The target is the DesA/ISL3 alpha bundle tail domain-containing protein from Dyella sp., or possibly one domain of it, with the sequence: RERMQAVLAKRPALKTVCEFRNRLAELMEQRGADQALKGLQQWIVEAEQSGIRALQEFAQRLKGYSVASSV

The starting binder is a nanobody (VHH) with the sequence: QVQLVESGGGLAKPGGSLRLSCVATGTISVILRMGWYRQAPGKDRELVAEINLLGKINYADSVKGRFTISRDDAKNAVYLQMSDLKSEDTAVYYCNILAVSGGRLLISLDAYWGQGTRVTVSS

Predicted structure:
């Protein structure tokens, strides 16, 4: 736990990706689809604005855009 | 317009094995969660096993150690390997997915259910 915090502090982009992953995991634990949808919409907006390609690409995939398979 | 195609049910003896399969087709951006529920006569539908996009798996206590869930995202498929079957496992098994469908400005998030496949375990 303390070791993981030290690793995350050294790699800000990794910390940001982990925070987005944790938020997505929490959304998937919700049983009510209406509440999960609202959180997912906000997740997508923030991921698109994150400046992190992996998050931006996943947000586009959620919105129904294809991601190039050769990348 | 999502369709779920279930297979693999049938009759088994106690101690036997069956493998259930469910394949989702239609307009799907991402499947967030896939799983299996079951409903025995006179009982409420209960969760058997589920697996989410991030790989987290939940099992009902009654099936832990006997059933194994897996998913194949390339095929939009979920599988349930059932081993050491017991008469208590007799039920209709339903595939369930939680899927995101994208429109350019809006997304939707919906749960989809299969028609059910019957599993009967009897001596």
């Amino acid at each position: 736990r303390e070791r993981m915090q030290a690793v995350l502090a050294k790699r800000p982009a990794l910390k940001t990706v982990c925070e987005f992953r944790n938020r997505l995991a929490e959304l998937m634990e919700q049983r009510g689809a209406d509440q999960a949808l609202k959180g997912l919409q906000q997740w997508i907006v923030e991921a698109e604005q994150s400046g992190i390609r992996a998050l931006q690409e996943f947000a586009q995939r959620l919105k129904g855009y294809s991601v190039a398979s050769s990348v | 317009q999502v369709q779920l195609v279930e297979s693999g049910g049938g009759l088994a003896k106690p101690g036997g094995s069956l493998r259930l399969s469910c394949v989702a087709t239609g307009t799907i951006s991402v499947i967030l969660r896939m799983g299996w529920y079951r409903q025995a006569p006179g009982k409420d539908r209960e969760l058997v096993a589920e697996i989410n996009l991030l790989g987290k798996i939940n099992y009902a206590d009654s099936v832990k150690g006997r059933f194994t869930i897996s998913r194949d995202d390339a095929k939009n498929a979920v599988y349930l390997q059932m081993s050491d079957l017991k008469s208590e496992d007799t039920a209709v098994y339903y595939c369930n997915i939680l899927a995101v469908s994208g429109g350019r400005l809006l997304i939707s998030l919906d749960a989809y259910w299969g028609q059910g496949t019957r599993v009967t375990v009897s001596s």

The site is largely helical. It offers a nonpolar surface that includes target Met28, Leu37, Leu40, Phe58 and Leu62, along with the charged Glu29 and Arg31. The binder's CDR1 meets target Met28 and Leu62, CDR2 lies along the stretch from Arg21 to Arg31, and CDR3 covers Leu37 and its neighbours. Numbering runs sequentially along each chain and follows no antibody scheme. Every structure and effect on binding described here is computed, not measured. Each trial edits the best design so far, called the parent.

Trial 1 is Leu32Val/Arg33Asp in CDR1. Binder Leu32 rests on target Met28, while Arg33 hydrogen-bonds to that residue's backbone and lies near target Arg31. If these edits were made, binding would be expected to suffer severely. No reliable pose emerges. Any relief of repulsion from Arg31 seems insufficient to make up for shortening both side chains, although their effects cannot be separated.

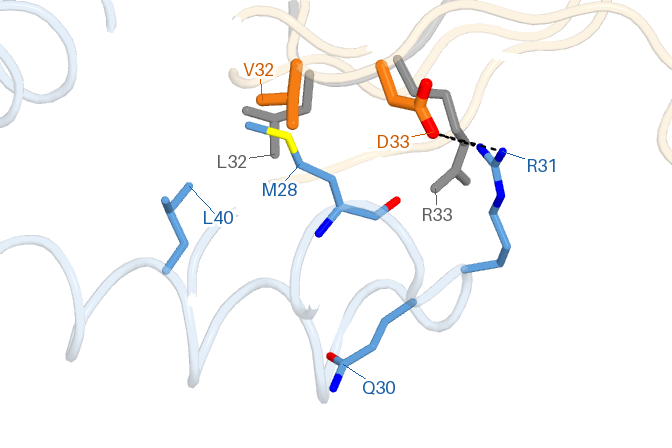
Binder edits Leu32Val/Arg33Asp, with old side chains in gray and new ones in orange, beside target Met28, Gln30, Arg31 and Leu40 in blue. In every panel, a dashed line is a polar contact in that particular model; the text counts only contacts that most of the models share.

Trial 2, Arg33Lys/Gly103Leu, replaces the same hydrogen-bonding arginine together with a CDR3 glycine that grazes target Lys63. Given this pair, the model expects greatly diminished binding. The binder cannot be placed with confidence. Lysine may keep the charge without reproducing arginine's hydrogen bonding, or leucine may restrict a loop that needs flexibility.

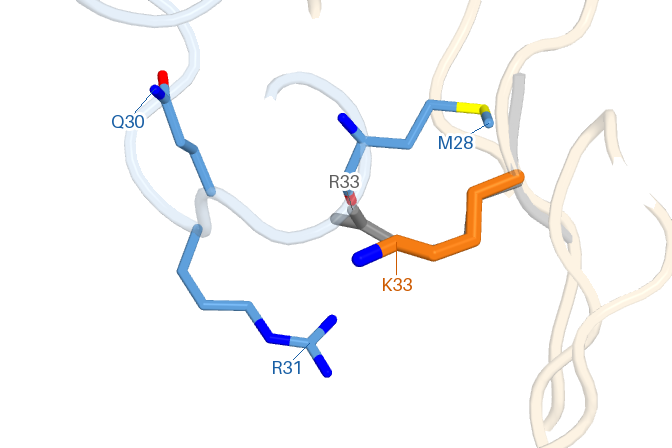
Binder Arg33Lys, laid onto the parent's pose, near target Met28, Gln30 and Arg31.

Trial 3, Leu32Tyr, puts an aromatic ring in place of a leucine that touches target Met28. The edit leaves predicted binding about as it is, and the starting design remains the parent. The tyrosine keeps Met28 and reaches target Leu40, but binder Val100 loses Leu40 and binder Ser29 loses target Leu62. The gains and losses plausibly cancel.

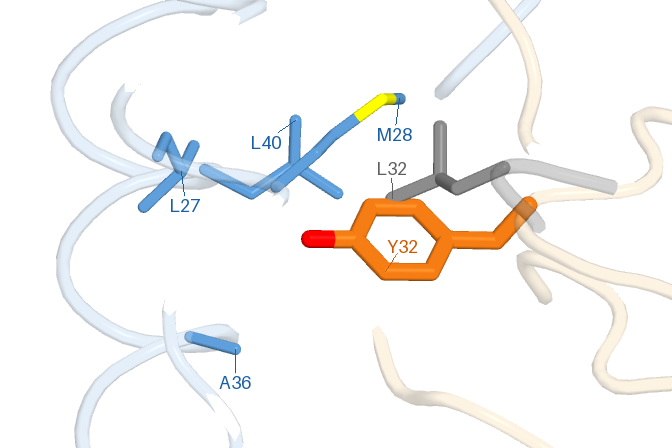
Binder Leu32Tyr with target Leu27, Met28, Ala36 and Leu40.

Trial 4 is Asn52Thr/Leu54Tyr in CDR2. Both original residues touch target Met28, and the leucine also meets target Arg21 and Ala25. With these edits, modelled binding improves, and the variant becomes the parent. Thr52 stays on Met28, Tyr54 adds target Leu24 to the leucine's contacts, and binder Arg33 gains a hydrogen bond to the backbone of target Gln30. The broader ring may cover the helix more fully, but neither edit can be credited alone.

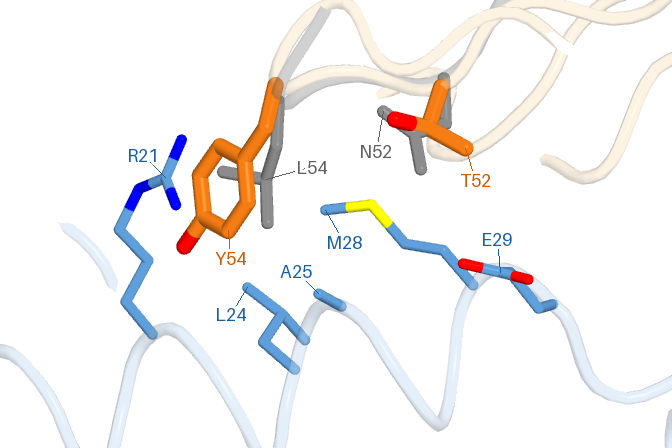
Binder Asn52Thr/Leu54Tyr with target Arg21, Leu24, Ala25, Met28 and Glu29.

Trial 5, Leu32Ile/Lys56Ile, alters the leucine on target Met28 and a CDR2 lysine that forms a salt bridge with target Glu29. Given both edits, the model expects much weaker binding. It finds no dependable arrangement of the complex. Isoleucine cannot form the salt bridge, and branching near the backbone may fit poorly at position 32, as it may with valine, but neither explanation is isolated.

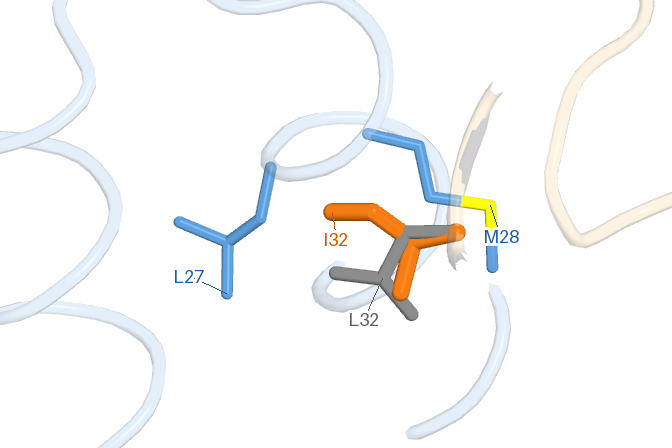
Binder Leu32Ile, laid onto the parent's pose, beside target Leu27 and Met28.

Trial 6, Ile107Leu, changes a CDR3 residue lying against target Leu37, Leu40, Gln41 and Lys63. This edit sharply weakens predicted binding. The pose becomes too uncertain to assign contacts. Because the two residues share size and nonpolar character, the result suggests that isoleucine's particular shape matters, either for fitting the target or for holding the loop.

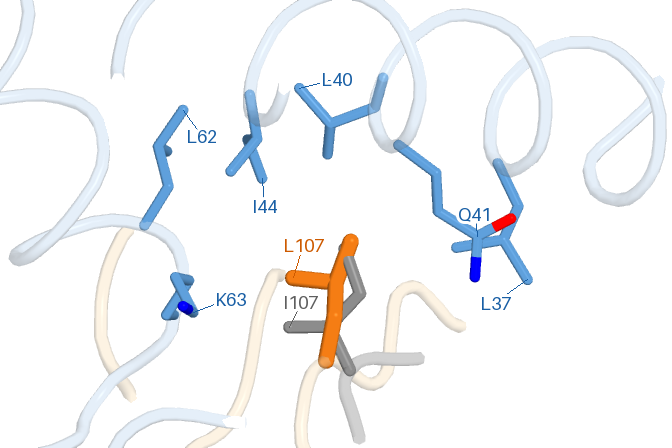
Binder Ile107Leu among target Leu37, Leu40, Gln41, Ile44, Leu62 and Lys63.

Trial 7 is Ser29Asn in CDR1. In the current parent, the serine touches target Leu62 but lacks its initial hydrogen bond to that residue. If this edit were made, the model suggests, binding would improve, so it is carried forward. Asn29 hydrogen-bonds to the Leu62 backbone and also contacts target Gly64. Its longer amide side chain probably spans the gap more comfortably than the serine hydroxyl.

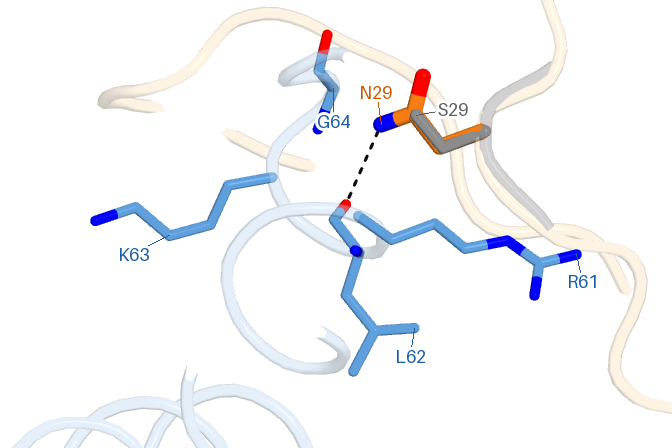
Binder Ser29Asn with target Arg61, Leu62, Lys63 and Gly64.

Trial 8, Val30Tyr, enlarges the neighbouring residue, which sits against target Arg61 and Leu62. Given the tyrosine, binding is expected to be much diminished. The ring keeps both contacts and adds target Phe58, but binder Glu50 loses its salt bridge to target Arg31, and binder Arg33 its hydrogen bond to target Gln30. Accommodating the bulk seems to cost polar interactions elsewhere.

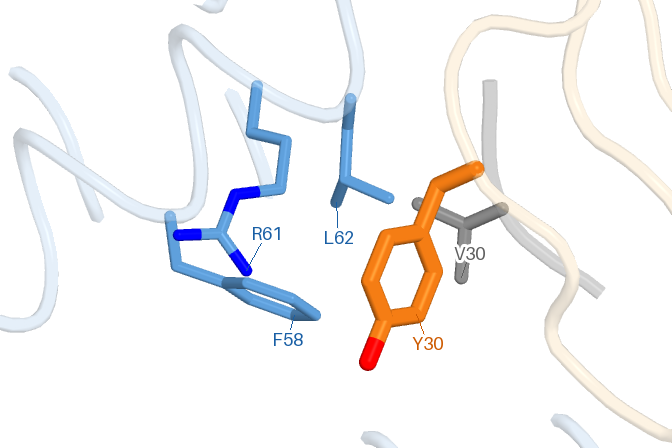
Binder Val30Tyr with target Phe58, Arg61 and Leu62.

Trial 9, Leu98Phe, concerns a CDR3 leucine that only brushes target Met28. The edit strengthens computed binding and joins the parent. Phe98 settles against target Ala33 and Ala36, whose small side chains probably leave room for a ring. Elsewhere, binder Asn58 gains a hydrogen bond to target Glu29, although binder Glu50 also comes close to that like charge.

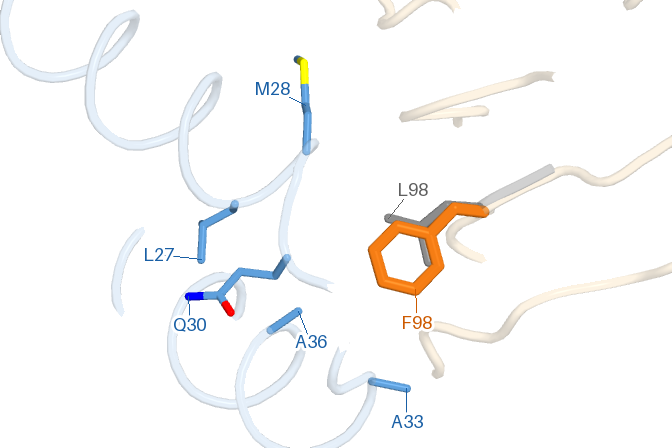
Binder Leu98Phe with target Leu27, Met28, Gln30, Ala33 and Ala36.

Trial 10 is Leu53His, at a CDR2 position touching target Met28 and Phe58. Were this edit made, predicted binding would be badly compromised. Histidine keeps Phe58 but exchanges Met28 for target Leu24, and the bond from binder Arg33 to target Gln30 disappears. A polar ring is probably a poor match, in shape and chemistry, for this nonpolar patch.

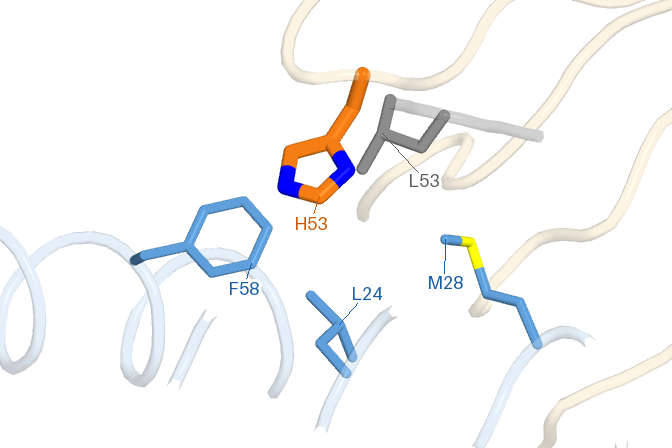
Binder Leu53His with target Leu24, Met28 and Phe58.

Trial 11, Leu53Trp/Ile107Trp, replaces that same leucine and the isoleucine, which now contacts target Leu37 and Lys63. Given the two tryptophans, the model expects far poorer binding. Trp53 spreads onto target Arg21, Leu24 and Ala25, while Trp107 trades Leu37 for target Gln41 and Ile44. Binder Arg33 gains a salt bridge to target Glu29 but loses its hydrogen bonds to the target backbone. Either ring may be too large to preserve the parent's fit.

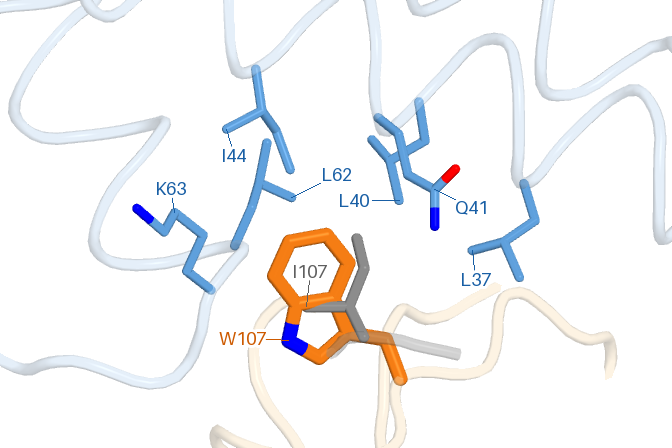
Binder Ile107Trp among target Leu37, Leu40, Gln41, Ile44, Leu62 and Lys63.

Trial 12 is Asn29Asp/Ser108Val. The asparagine bonds to the backbone of target Leu62, and the CDR3 serine makes marginal contact with target Leu37. The pair greatly weakens predicted binding. No trustworthy pose results. Aspartate normally cannot donate a hydrogen bond to a backbone carbonyl as asparagine and serine can, which may matter here, though the valine could also disturb CDR3.

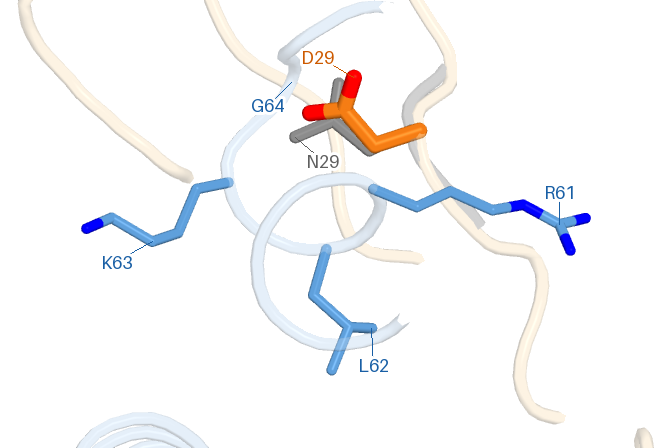
Binder Asn29Asp, laid onto the parent's pose, near target Arg61, Leu62, Lys63 and Gly64.

Trial 13, Thr52Asp, introduces a charge where threonine rests on target Met28. If this edit were made, binding would be expected to weaken. Asp52 retains that contact but lies near target Glu29, which loses its hydrogen bond with binder Asn58 and its packing against binder Lys56. Repulsion between the carboxylates is the likely cause.

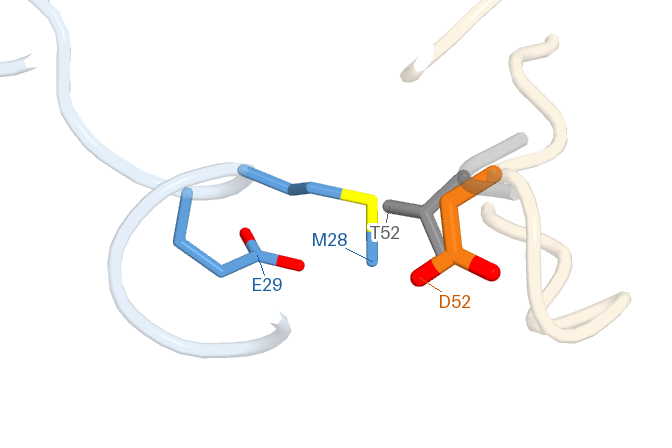
Binder Thr52Asp with target Met28 and Glu29.

Trial 14, Gly103Asp, returns to the glycine at the fringe of target Lys63. Given this edit, modelled binding is essentially unaltered, and the parent is retained. Aspartate likewise scarcely reaches the lysine and forms no salt bridge, so the opposite charges apparently gain little. Glycine itself therefore seems dispensable, which makes lost flexibility a less convincing explanation for trial 2.

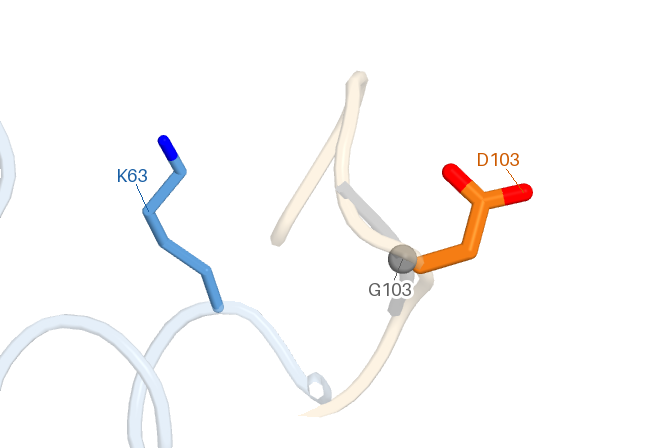
Binder Gly103Asp with target Lys63.

Trial 15, Leu109Lys, changes a CDR3 leucine that lies on target Ala36 and Leu37. The edit strongly reduces computed binding. The lysine leaves that patch and only skims target Arg31, and the whole binder shifts. New contacts form, but binder Asn29 loses its hydrogen bond to target Leu62, and binder Val30 its contact there. The cost of burying a charge probably dislodges a nonpolar anchor.

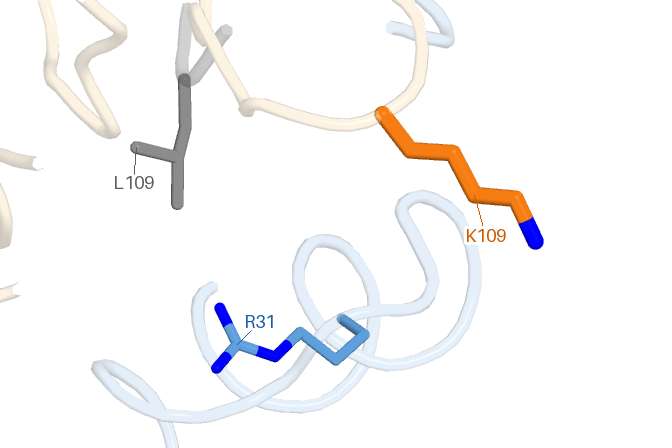
Binder Leu109Lys, with the parent laid onto the new pose, near target Arg31.

Trial 16 is Tyr54Trp/Ile107Arg. The tyrosine covers target Arg21, Leu24, Ala25 and Met28, and the isoleucine meets target Leu37 and Lys63. With both replaced, binding would be predicted to fall steeply. The model settles on no credible pose. Arginine at the apparently shape-sensitive position 107 is a plausible cause, but the tryptophan may contribute.

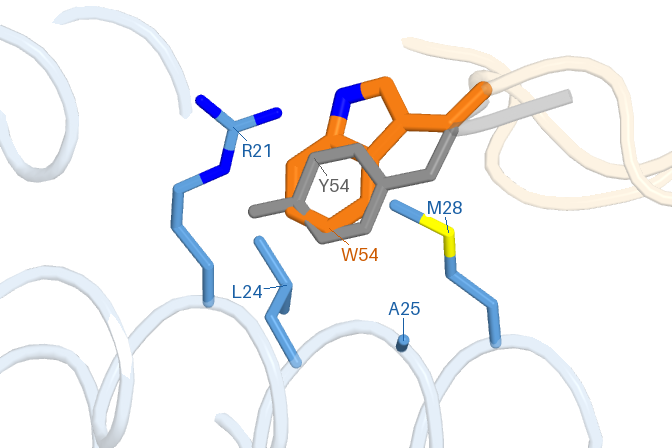
Binder Tyr54Trp with target Arg21, Leu24, Ala25 and Met28.

The best design overall is that of trial 9, carrying Ser29Asn/Asn52Thr/Leu54Tyr/Leu98Phe. Its interface is modelled with confidence, and its predicted binding is far better than that of the starting design. Its sequence is: QVQLVESGGGLAKPGGSLRLSCVATGTINVILRMGWYRQAPGKDRELVAEITLYGKINYADSVKGRFTISRDDAKNAVYLQMSDLKSEDTAVYYCNIFAVSGGRLLISLDAYWGQGTRVTVSS

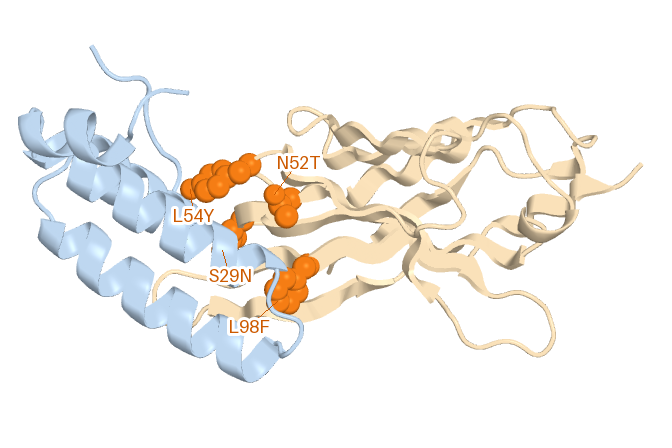
The whole final complex, with the target in pale blue, the binder in pale orange and the side chains of Ser29Asn/Asn52Thr/Leu54Tyr/Leu98Phe as orange spheres.

Against this target, the predictions favor closely fitted nonpolar packing supported by polar contacts. Target Met28 is central, surrounded by binder Leu32, Leu53 and the jointly introduced Thr52 and Tyr54. In CDR3, they favor an aromatic ring at position 98 against target Ala33 and Ala36, with isoleucine at 107 and leucine at 109 on target Leu37. Near target Leu62, they prefer an amide at binder position 29 and a compact valine at 30. The best design also keeps binder Arg33 bonded to the target backbone, binder Glu50 paired with target Arg31, and binder Lys56 with target Glu29.

Tyrosine at binder position 32 and aspartate at 103 appear tolerated without benefit. The predictions argue against an acid at 52, lysine at 109, histidine at 53, tyrosine at 30, and even a conservative replacement of Ile107. They favor added bulk only where it extends the packing while preserving the existing hydrogen bonds and salt bridges.